The target is protein adenylyltransferase from Hyphomicrobiales.

Target sequence: MTFDPFGDFAVRGYLRNHAAQKDPAKIKDLEHDSFRANVGRALKYLSQSDMLTFDDVKAVHKTLFEDVYPWAGQDRSQNALEIHVTKGNVEFMFANHVGRGVEYALQQGNDVSSMRVRPGEVMGHLAYAHPFLDGNGRTIMTVHSELCRRAGFHID

Starting minibinder: MKKSIIELFSQFFKDQFAGSSPKNRIKIVVNFFNFLEEFDIDFDDLDEESVKKIIKKNFDLSEDEIEKILSKLYKR

Predicted structure:
């Protein structure tokens, strides 16, 4: 038996959720609804934070998805350390490195000069770190949107 | 300056592409499109010719390399 304390990490969007839903399309709907309901609170939280940290990224994920996922706010080092996560042919950062990966991106993103010149690099590093089992895109967009706002611009 | 998600990710992947071997270049472009899926850009909603144009606009690749990328993205 493969060790898996949640028993469902192998399938994107099939992870343990409060609705006990296994249909990927329905799980995607749950994520979308939760994001719409909670993104305002997540952005308010970020606007009140000083320099953004990995803990802030985890807090955003929790705010966005705690209504969907009992593991919301937990990064892959906390709940999937032995699992290598892929999407198609993409190999994301190893779970034991995700915190350092996110902090590396934020070091650049918290610097307004760097963020104005290379916002795509910050986005790419956050996406590559892929800190959660799911919900990464919406979490990263929320965090990156606040970094853009601090740097004086908006991404459509 | 206004930026799209595609333009945003292209900045990150173009730098990696320029410094990479031919083998890794295909992987980088496939990674570019898979990362776009994190942001609800669904390739099934774009015709294949539009995806090919995005590849050609952002990356210097041969037609054989482009076809290999399309094969991986559409799993054929």
């Amino acid at each position: 038996m493969t060790f898996d304390p949640f028993g469902d990490f192998a399938v994107r969007g099939y992870l343990r959720n409060h609705a006990a839903q296994k249909d990927p399309a329905k799980i995607k709907d749950l994520e979308h609804d939760s994001f719409r309901a909670n993104v305002g609170r997540a952005l308010k939280y970020l606007s009140q934070s000083d320099m953004l940290t990995f803990d802030d990224v985890k807090a955003v994920h929790k705010t966005l998805f705690e209504d969907v996922y009992p593991w919301a706010g937990q990064d892959r080092s906390q709940n999937a350390l032995e699992i290598h996560v892929t999407k198609g042919n993409v190999e994301f950062m190893f779970a034991n490195h995700v915190g350092r990966g996110v902090e590396y991106a934020l070091q650049q993103g918290n610097d307004v000069s760097s963020m104005r010149v290379r916002p795509g690099e910050v986005m790419g590093h956050l996406a590559y770190a892929h800190p959660f089992l799911d919900g990464n895109g919406r979490t990263i967009m929320t965090v990156h949107s606040e970094l853009c706002r601090r740097a004086g611009f908006h991404i459509d | 300056m206004k930026k799209s998600i595609i333009e945003l990710f292209s900045q990150f992947f173009k730098d990696q592409f320029a410094g990479s071997s031919p083998k890794n270049r295909i992987k980088i472009v496939v990674n570019f499109f898979n990362f776009l899926e994190e942001f609800d850009i669904d390739f099934d909603d774009l015709d294949e010719e539009s995806v090919k144009k995005i590849i050609k606009k952002n990356f210097d690749l041969s037609e054989d390399e482009i076809e290999k990328i399309l094969s991986k993205l559409y799993k054929r």

All structures and binding outcomes here are computed predictions, and none has been measured.

Q: What does F12L+F39M+K72M do to the starting binder?

A: Predicted affinity is lower, so the start remains the incumbent. The mutations remove aromatic rings from the binder's helices 1 and 2 and a positive charge from helix 4. Neither design is placed reliably on the target, which leaves no contacts to explain the drop.

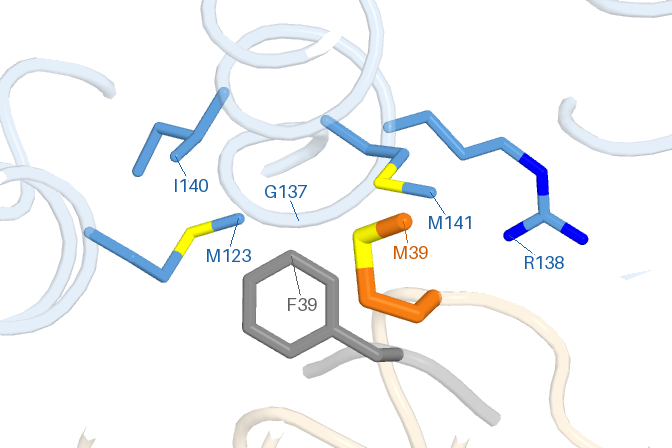
F39M is shown with the old side chain in gray, the new one in orange, and target residues M123, G137, R138, I140 and M141 in blue. Each close-up shows one of several predicted models, with close polar atoms joined by dashes; only those that persist from model to model count as bonds in the text.

Q: How does K2D+F12S, both in helix 1, compare?

A: This candidate ranks worse and is dropped. K2D reverses a charge near the binder's N-terminus, while F12S swaps a large hydrophobic ring for a small polar group. The binding mode is still uncertain, and either mutation could be responsible.

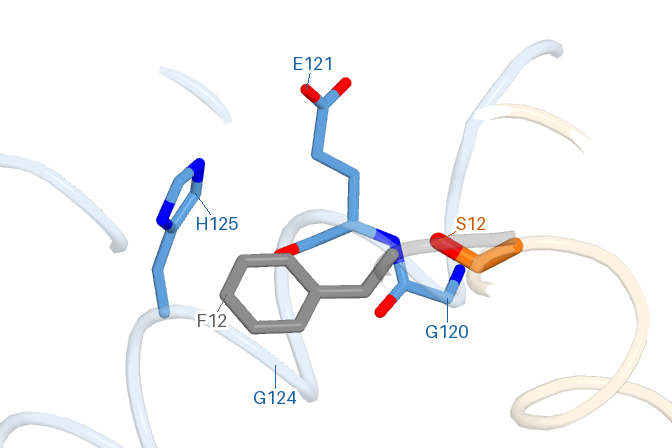
F12S is shown with target residues G120, E121, G124 and H125.

Q: What about F12I+F39M?

A: The pair is expected to reduce affinity. Both positions stay hydrophobic but lose their flat rings, to a branched chain at 12 and a flexible one at 39. There are no dependable contacts to consult, but K72 is intact here, so a loss does not require the helix 4 mutation.

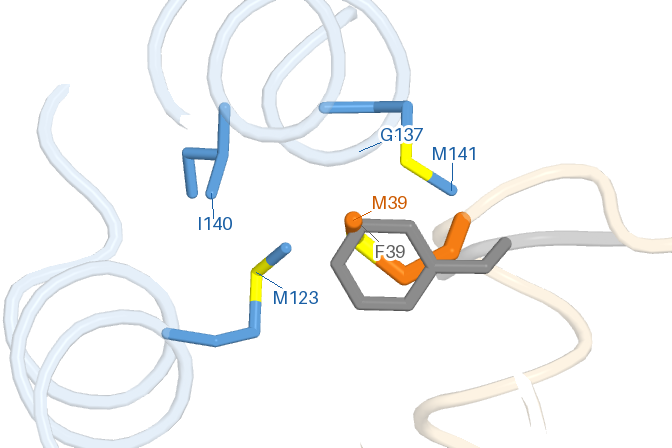
F39M appears beside target residues M123, G137, I140 and M141.

Q: How does the binder respond to S4T+Q11V?

A: It ranks worse than the incumbent. Threonine adds a methyl group while keeping a hydroxyl, and valine removes glutamine's hydrogen-bonding amide. Both newcomers are beta-branched, which can be awkward in helix 1, though the unresolved interface leaves the cause open.

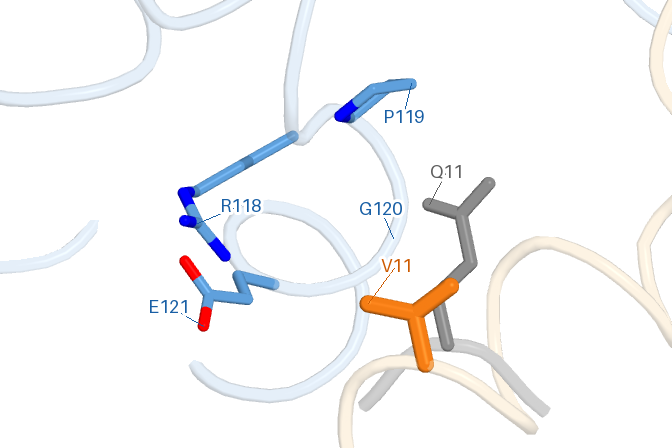
Q11V is drawn with target residues R118, P119, G120 and E121.

Q: What happens with L8M+N34D?

A: Predicted affinity is about the same, and the start is retained. Methionine keeps a hydrophobic chain of similar size in helix 1, and aspartate adds a negative charge to helix 2 with little change in shape. The binder still has no well-defined position on the target.

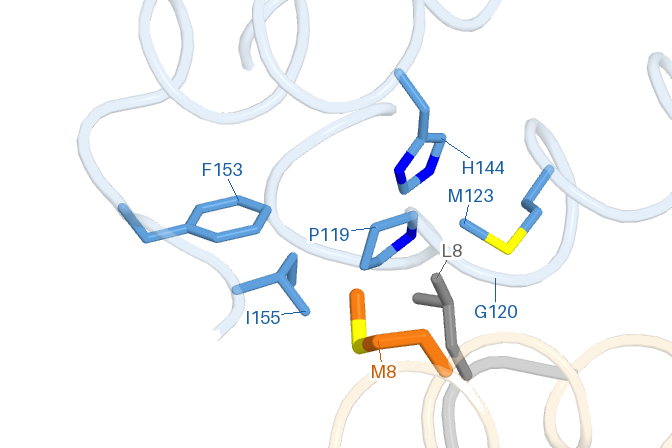
L8M is shown among target residues P119, G120, M123, H144, F153 and I155.

Q: How does L8F+F12M fare?

A: It ranks worse. In effect, the candidate moves an aromatic ring one turn along helix 1, from position 12 to position 8. Overall hydrophobicity changes little, so shape may matter, but no trustworthy contacts support that inference.

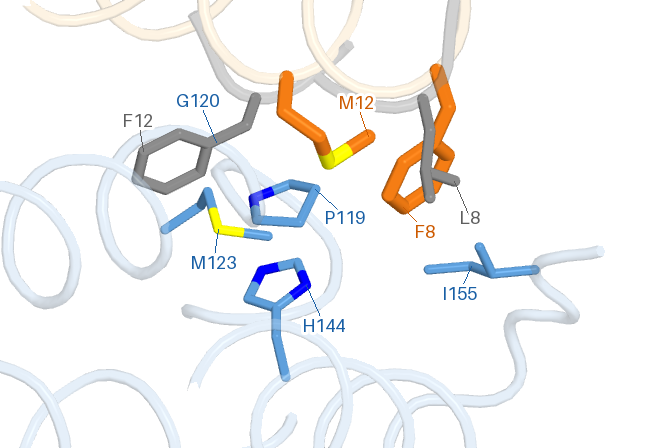
L8F+F12M is shown with the old binder laid onto the new pose, near target residues P119, G120, M123, H144 and I155.

Q: What is the effect of K3E+Q11R+N31F?

A: These mutations are expected to reduce affinity, and none is kept. Helix 1 has a charge reversed at 3 and gains a positive one at 11, while helix 2 trades a small amide for a bulky ring. With the docking uncertain, the result has no structural explanation.

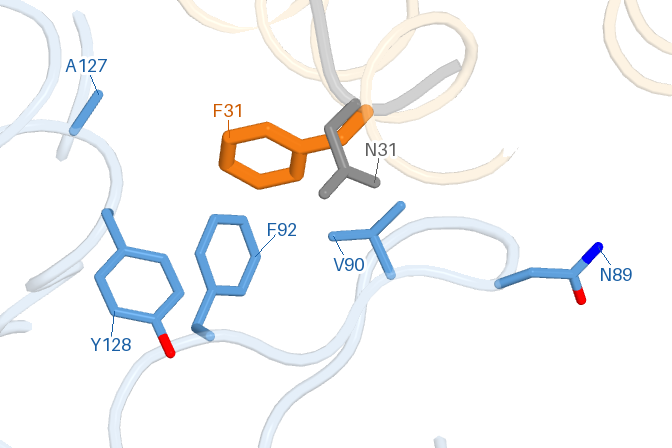
N31F appears with target residues N89, V90, F92, A127 and Y128.

Q: Where does L8H+F12Y rank?

A: It ranks worse than the start. Both mutations bring polar atoms to the same hydrophobic face of helix 1, through an imidazole at 8 and a hydroxyl at 12. Such groups are costly to bury without hydrogen-bond partners, but the model is too uncertain to show whether that happens here.

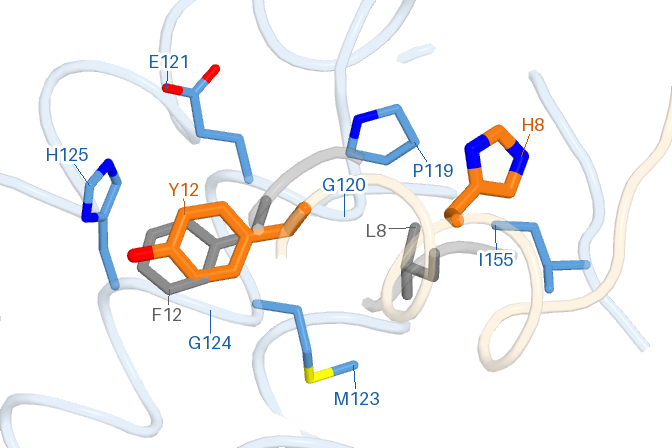
L8H+F12Y is drawn with target residues P119, G120, E121, M123, G124, H125 and I155.

Q: And F12L+F35Y?

A: Predicted affinity is lower. The binder loses a ring in helix 1 and adds a hydroxyl to one in helix 2. Contacts again offer no guidance, although every candidate so far that replaces F12 has lost ground, always alongside other mutations.

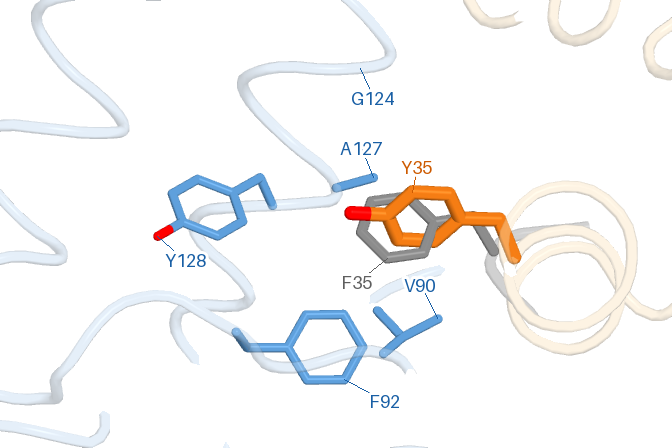
F35Y is shown with target residues V90, F92, G124, A127 and Y128.

Q: What comes of K2L+Q11D+E38R?

A: The candidate ranks worse, leaving the incumbent in place. Helix 1 loses a positive charge and gains a negative one, while position 38 in helix 2 switches from acidic to basic. Without a settled binding mode, the loss cannot be traced to any particular charge.

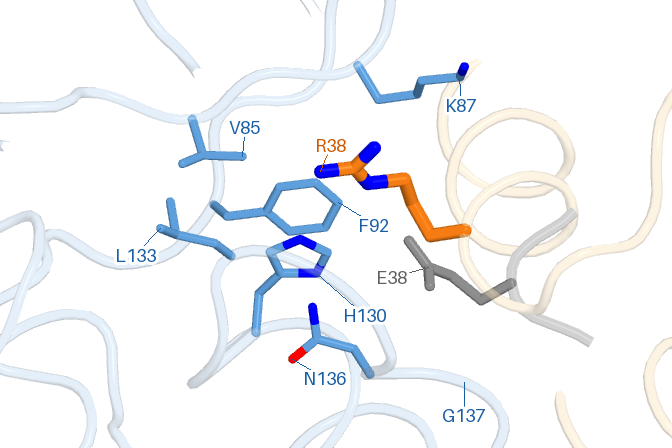
E38R is shown near target residues including K87, F92, H130 and N136.

Q: What does F39I+K72M do?

A: It is expected to reduce affinity. Isoleucine is smaller than the phenylalanine it replaces in helix 2, and methionine removes a charge from helix 4. The interface remains unclear, but F12 is untouched, so the losses extend beyond that position.

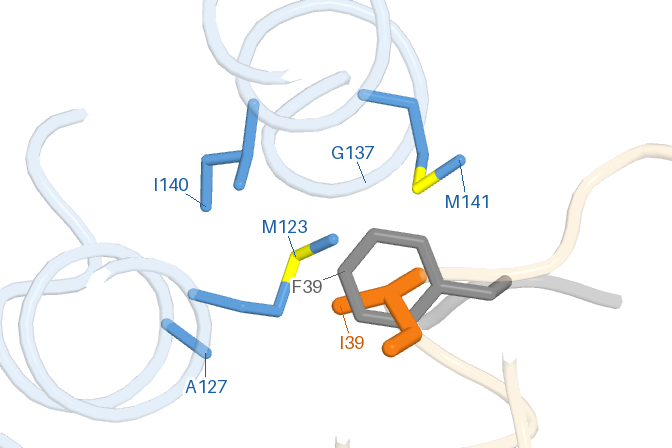
F39I appears among target residues M123, A127, G137, I140 and M141.

Q: How does S4D+F35Q compare with the incumbent?

A: Predicted affinity is essentially unchanged, and the mutations are not carried forward. Helix 1 gains an acid, and helix 2 exchanges a ring for a polar amide. A tie between two designs that both dock ambiguously says little about whether F35 is dispensable.

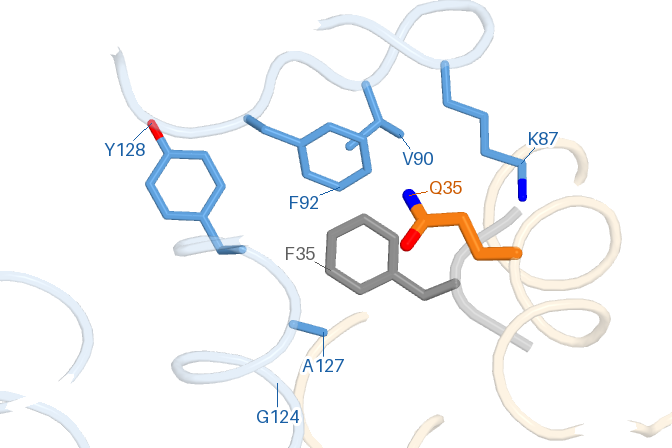
F35Q is drawn with target residues K87, V90, F92, G124, A127 and Y128.

Q: What happens with F9Q+F12M+E38W?

A: This combination ranks worse. It removes two rings from helix 1, making position 9 polar, and replaces an acid in helix 2 with the largest aromatic side chain. Folding or fit could suffer, and no reliable contacts distinguish the two possibilities.

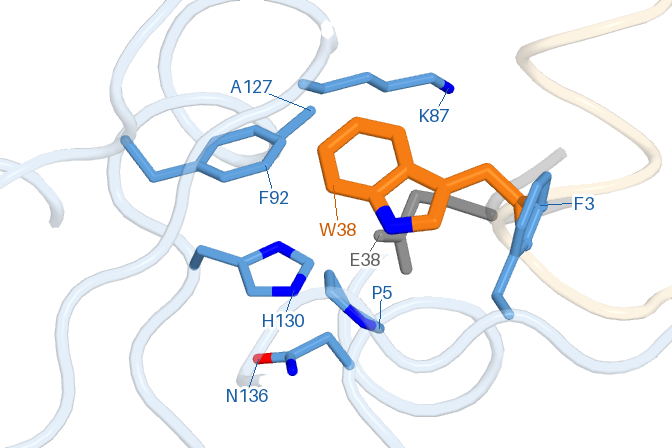
E38W is shown with target residues including K87, F92, A127, H130 and N136.

Q: How about K3R+F12M+N34D?

A: Predicted affinity is lower, and the start is still the incumbent. K3R preserves a positive charge, and N34D has already appeared in a neutral candidate. Suspicion therefore falls on losing the F12 ring, though the mutation is not isolated and the placement remains uncertain.

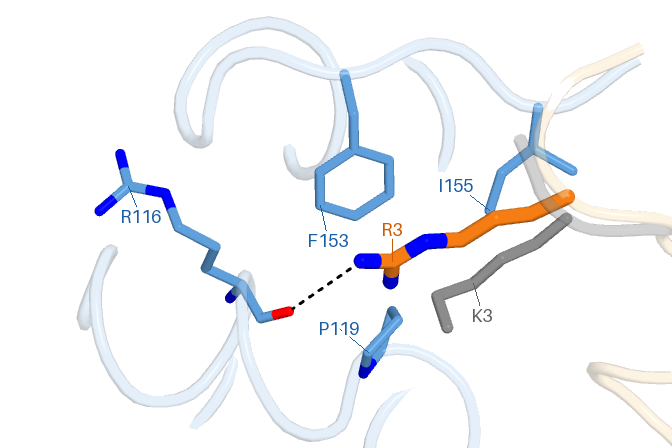
K3R appears beside target residues R116, P119, F153 and I155.

Q: What is the effect of S4V+N34H?

A: The pair is expected to enhance affinity, and this candidate becomes the incumbent. The binder now takes up a well-defined position on the target. V4, in helix 1, rests against the target's I155, while H34, in helix 2, lies against the target's loop residues G88 and V90.

Valine offers a fully nonpolar partner for isoleucine, which serine, threonine and aspartate do not. Histidine offers a broader surface to the loop than asparagine or aspartate. The two may help seat both helices, but they arrive together, so neither can take the credit alone.

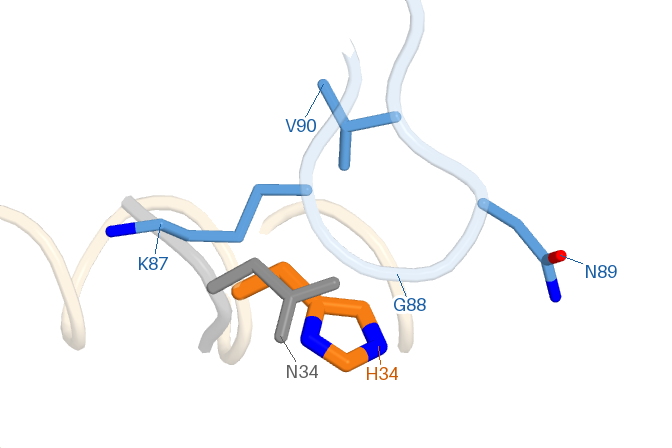
N34H is shown with target residues K87, G88, N89 and V90.

Q: Starting from that incumbent, what does F9I+E37Q+E38V do?

A: Predicted affinity is much higher, and all three mutations are carried forward. In helix 1, F9 lies against the target's M123, G124 and A127, whereas the smaller I9 keeps only M123. In helix 2, position 37 just grazes the target's K87, whether it is glutamate or glutamine. E38 forms a salt bridge with K87, and V38 replaces it with packing against K87 and the target's F92.

Elsewhere, the binder's H34 gains contact with K87 and its F35 reaches the target's G124. One plausible reading is that the smaller side chains let helix 2 settle more snugly. An exposed salt bridge can be worth little in water, while valine can cover both lysine's hydrocarbon stem and a neighboring ring. The individual contributions remain unseparated.

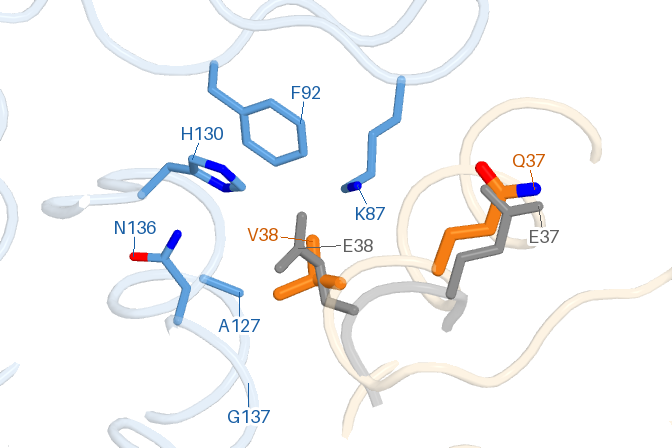
E37Q+E38V is drawn with target residues K87, F92, A127, H130, N136 and G137.

Q: How does L8R+F12L+Q37M fare against this incumbent?

A: It ranks far worse and is discarded. The binder's L8 nestles among the target's P119, G120, M123, H144 and I155. R8 keeps the first three but loses H144 and I155, and brings a charge into a largely nonpolar site. The binder's F12 covers the target's E121, G124 and H125, while L12 reaches only G124. Nearby, the binder's Q11 loses its hydrogen bond to the target's E121 backbone.

There are gains too: M37 presses against the target's K87 more fully than Q37, and the binder's M1 picks up the target's M141. These apparently cannot offset the disruption along helix 1, though the loss cannot be pinned on a single mutation.

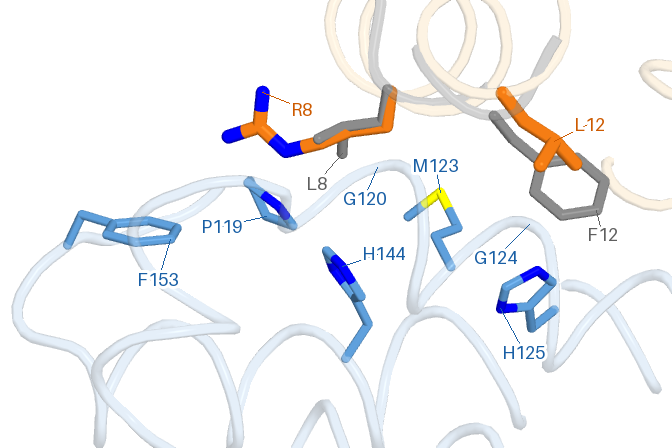
L8R+F12L is shown with target residues P119, G120, M123, G124, H125, H144 and F153.

The best design overall is the start plus S4V+F9I+N34H+E37Q+E38V. It ranks far better than the start, and its interface is predicted with confidence.

Final sequence: MKKVIIELISQFFKDQFAGSSPKNRIKIVVNFFHFLQVFDIDFDDLDEESVKKIIKKNFDLSEDEIEKILSKLYKR

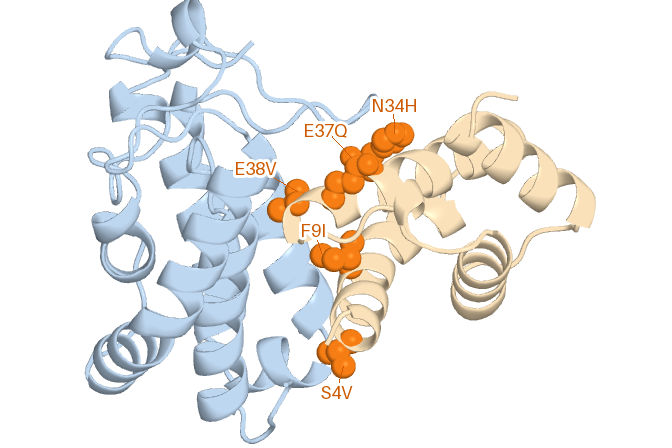
The whole final complex is shown with the target in pale blue, the binder in pale orange, and side chains that differ from the start as orange spheres.

For this target, the predictions favor a largely hydrophobic face built from the binder's first two helices. On helix 1, that means aliphatic side chains: V4 against the target's I155, I5 against M141, L8 in the site around M123 and H144, and I9 against M123. F12 adds a flat ring over the target's G124 and H125.

On helix 2, the binder's F35 spans the target's V90, F92, G124, A127 and Y128, while F39 fits among M123, A127, G137, I140 and M141. The target's loop from K87 to F92 is met by the binder's N31, the ring of H34 and the compact, nonpolar V38.

Polar contacts complete the modelled interface. The binder's Q11 hydrogen-bonds to the target's backbone at G120 and E121. The binder's D15 and D40 form salt bridges with the target's R118 and K28 respectively, although D15 also sits near the like-charged E121 of the target.

The predictions disfavor replacing the binder's F12, F39 or Q11, or putting a charged or aromatic residue at position 8. That evidence comes from combined mutations, mostly in uncertain poses, so it calls for caution. At the target's K87, the favored design gives up a salt bridge and relies on close packing.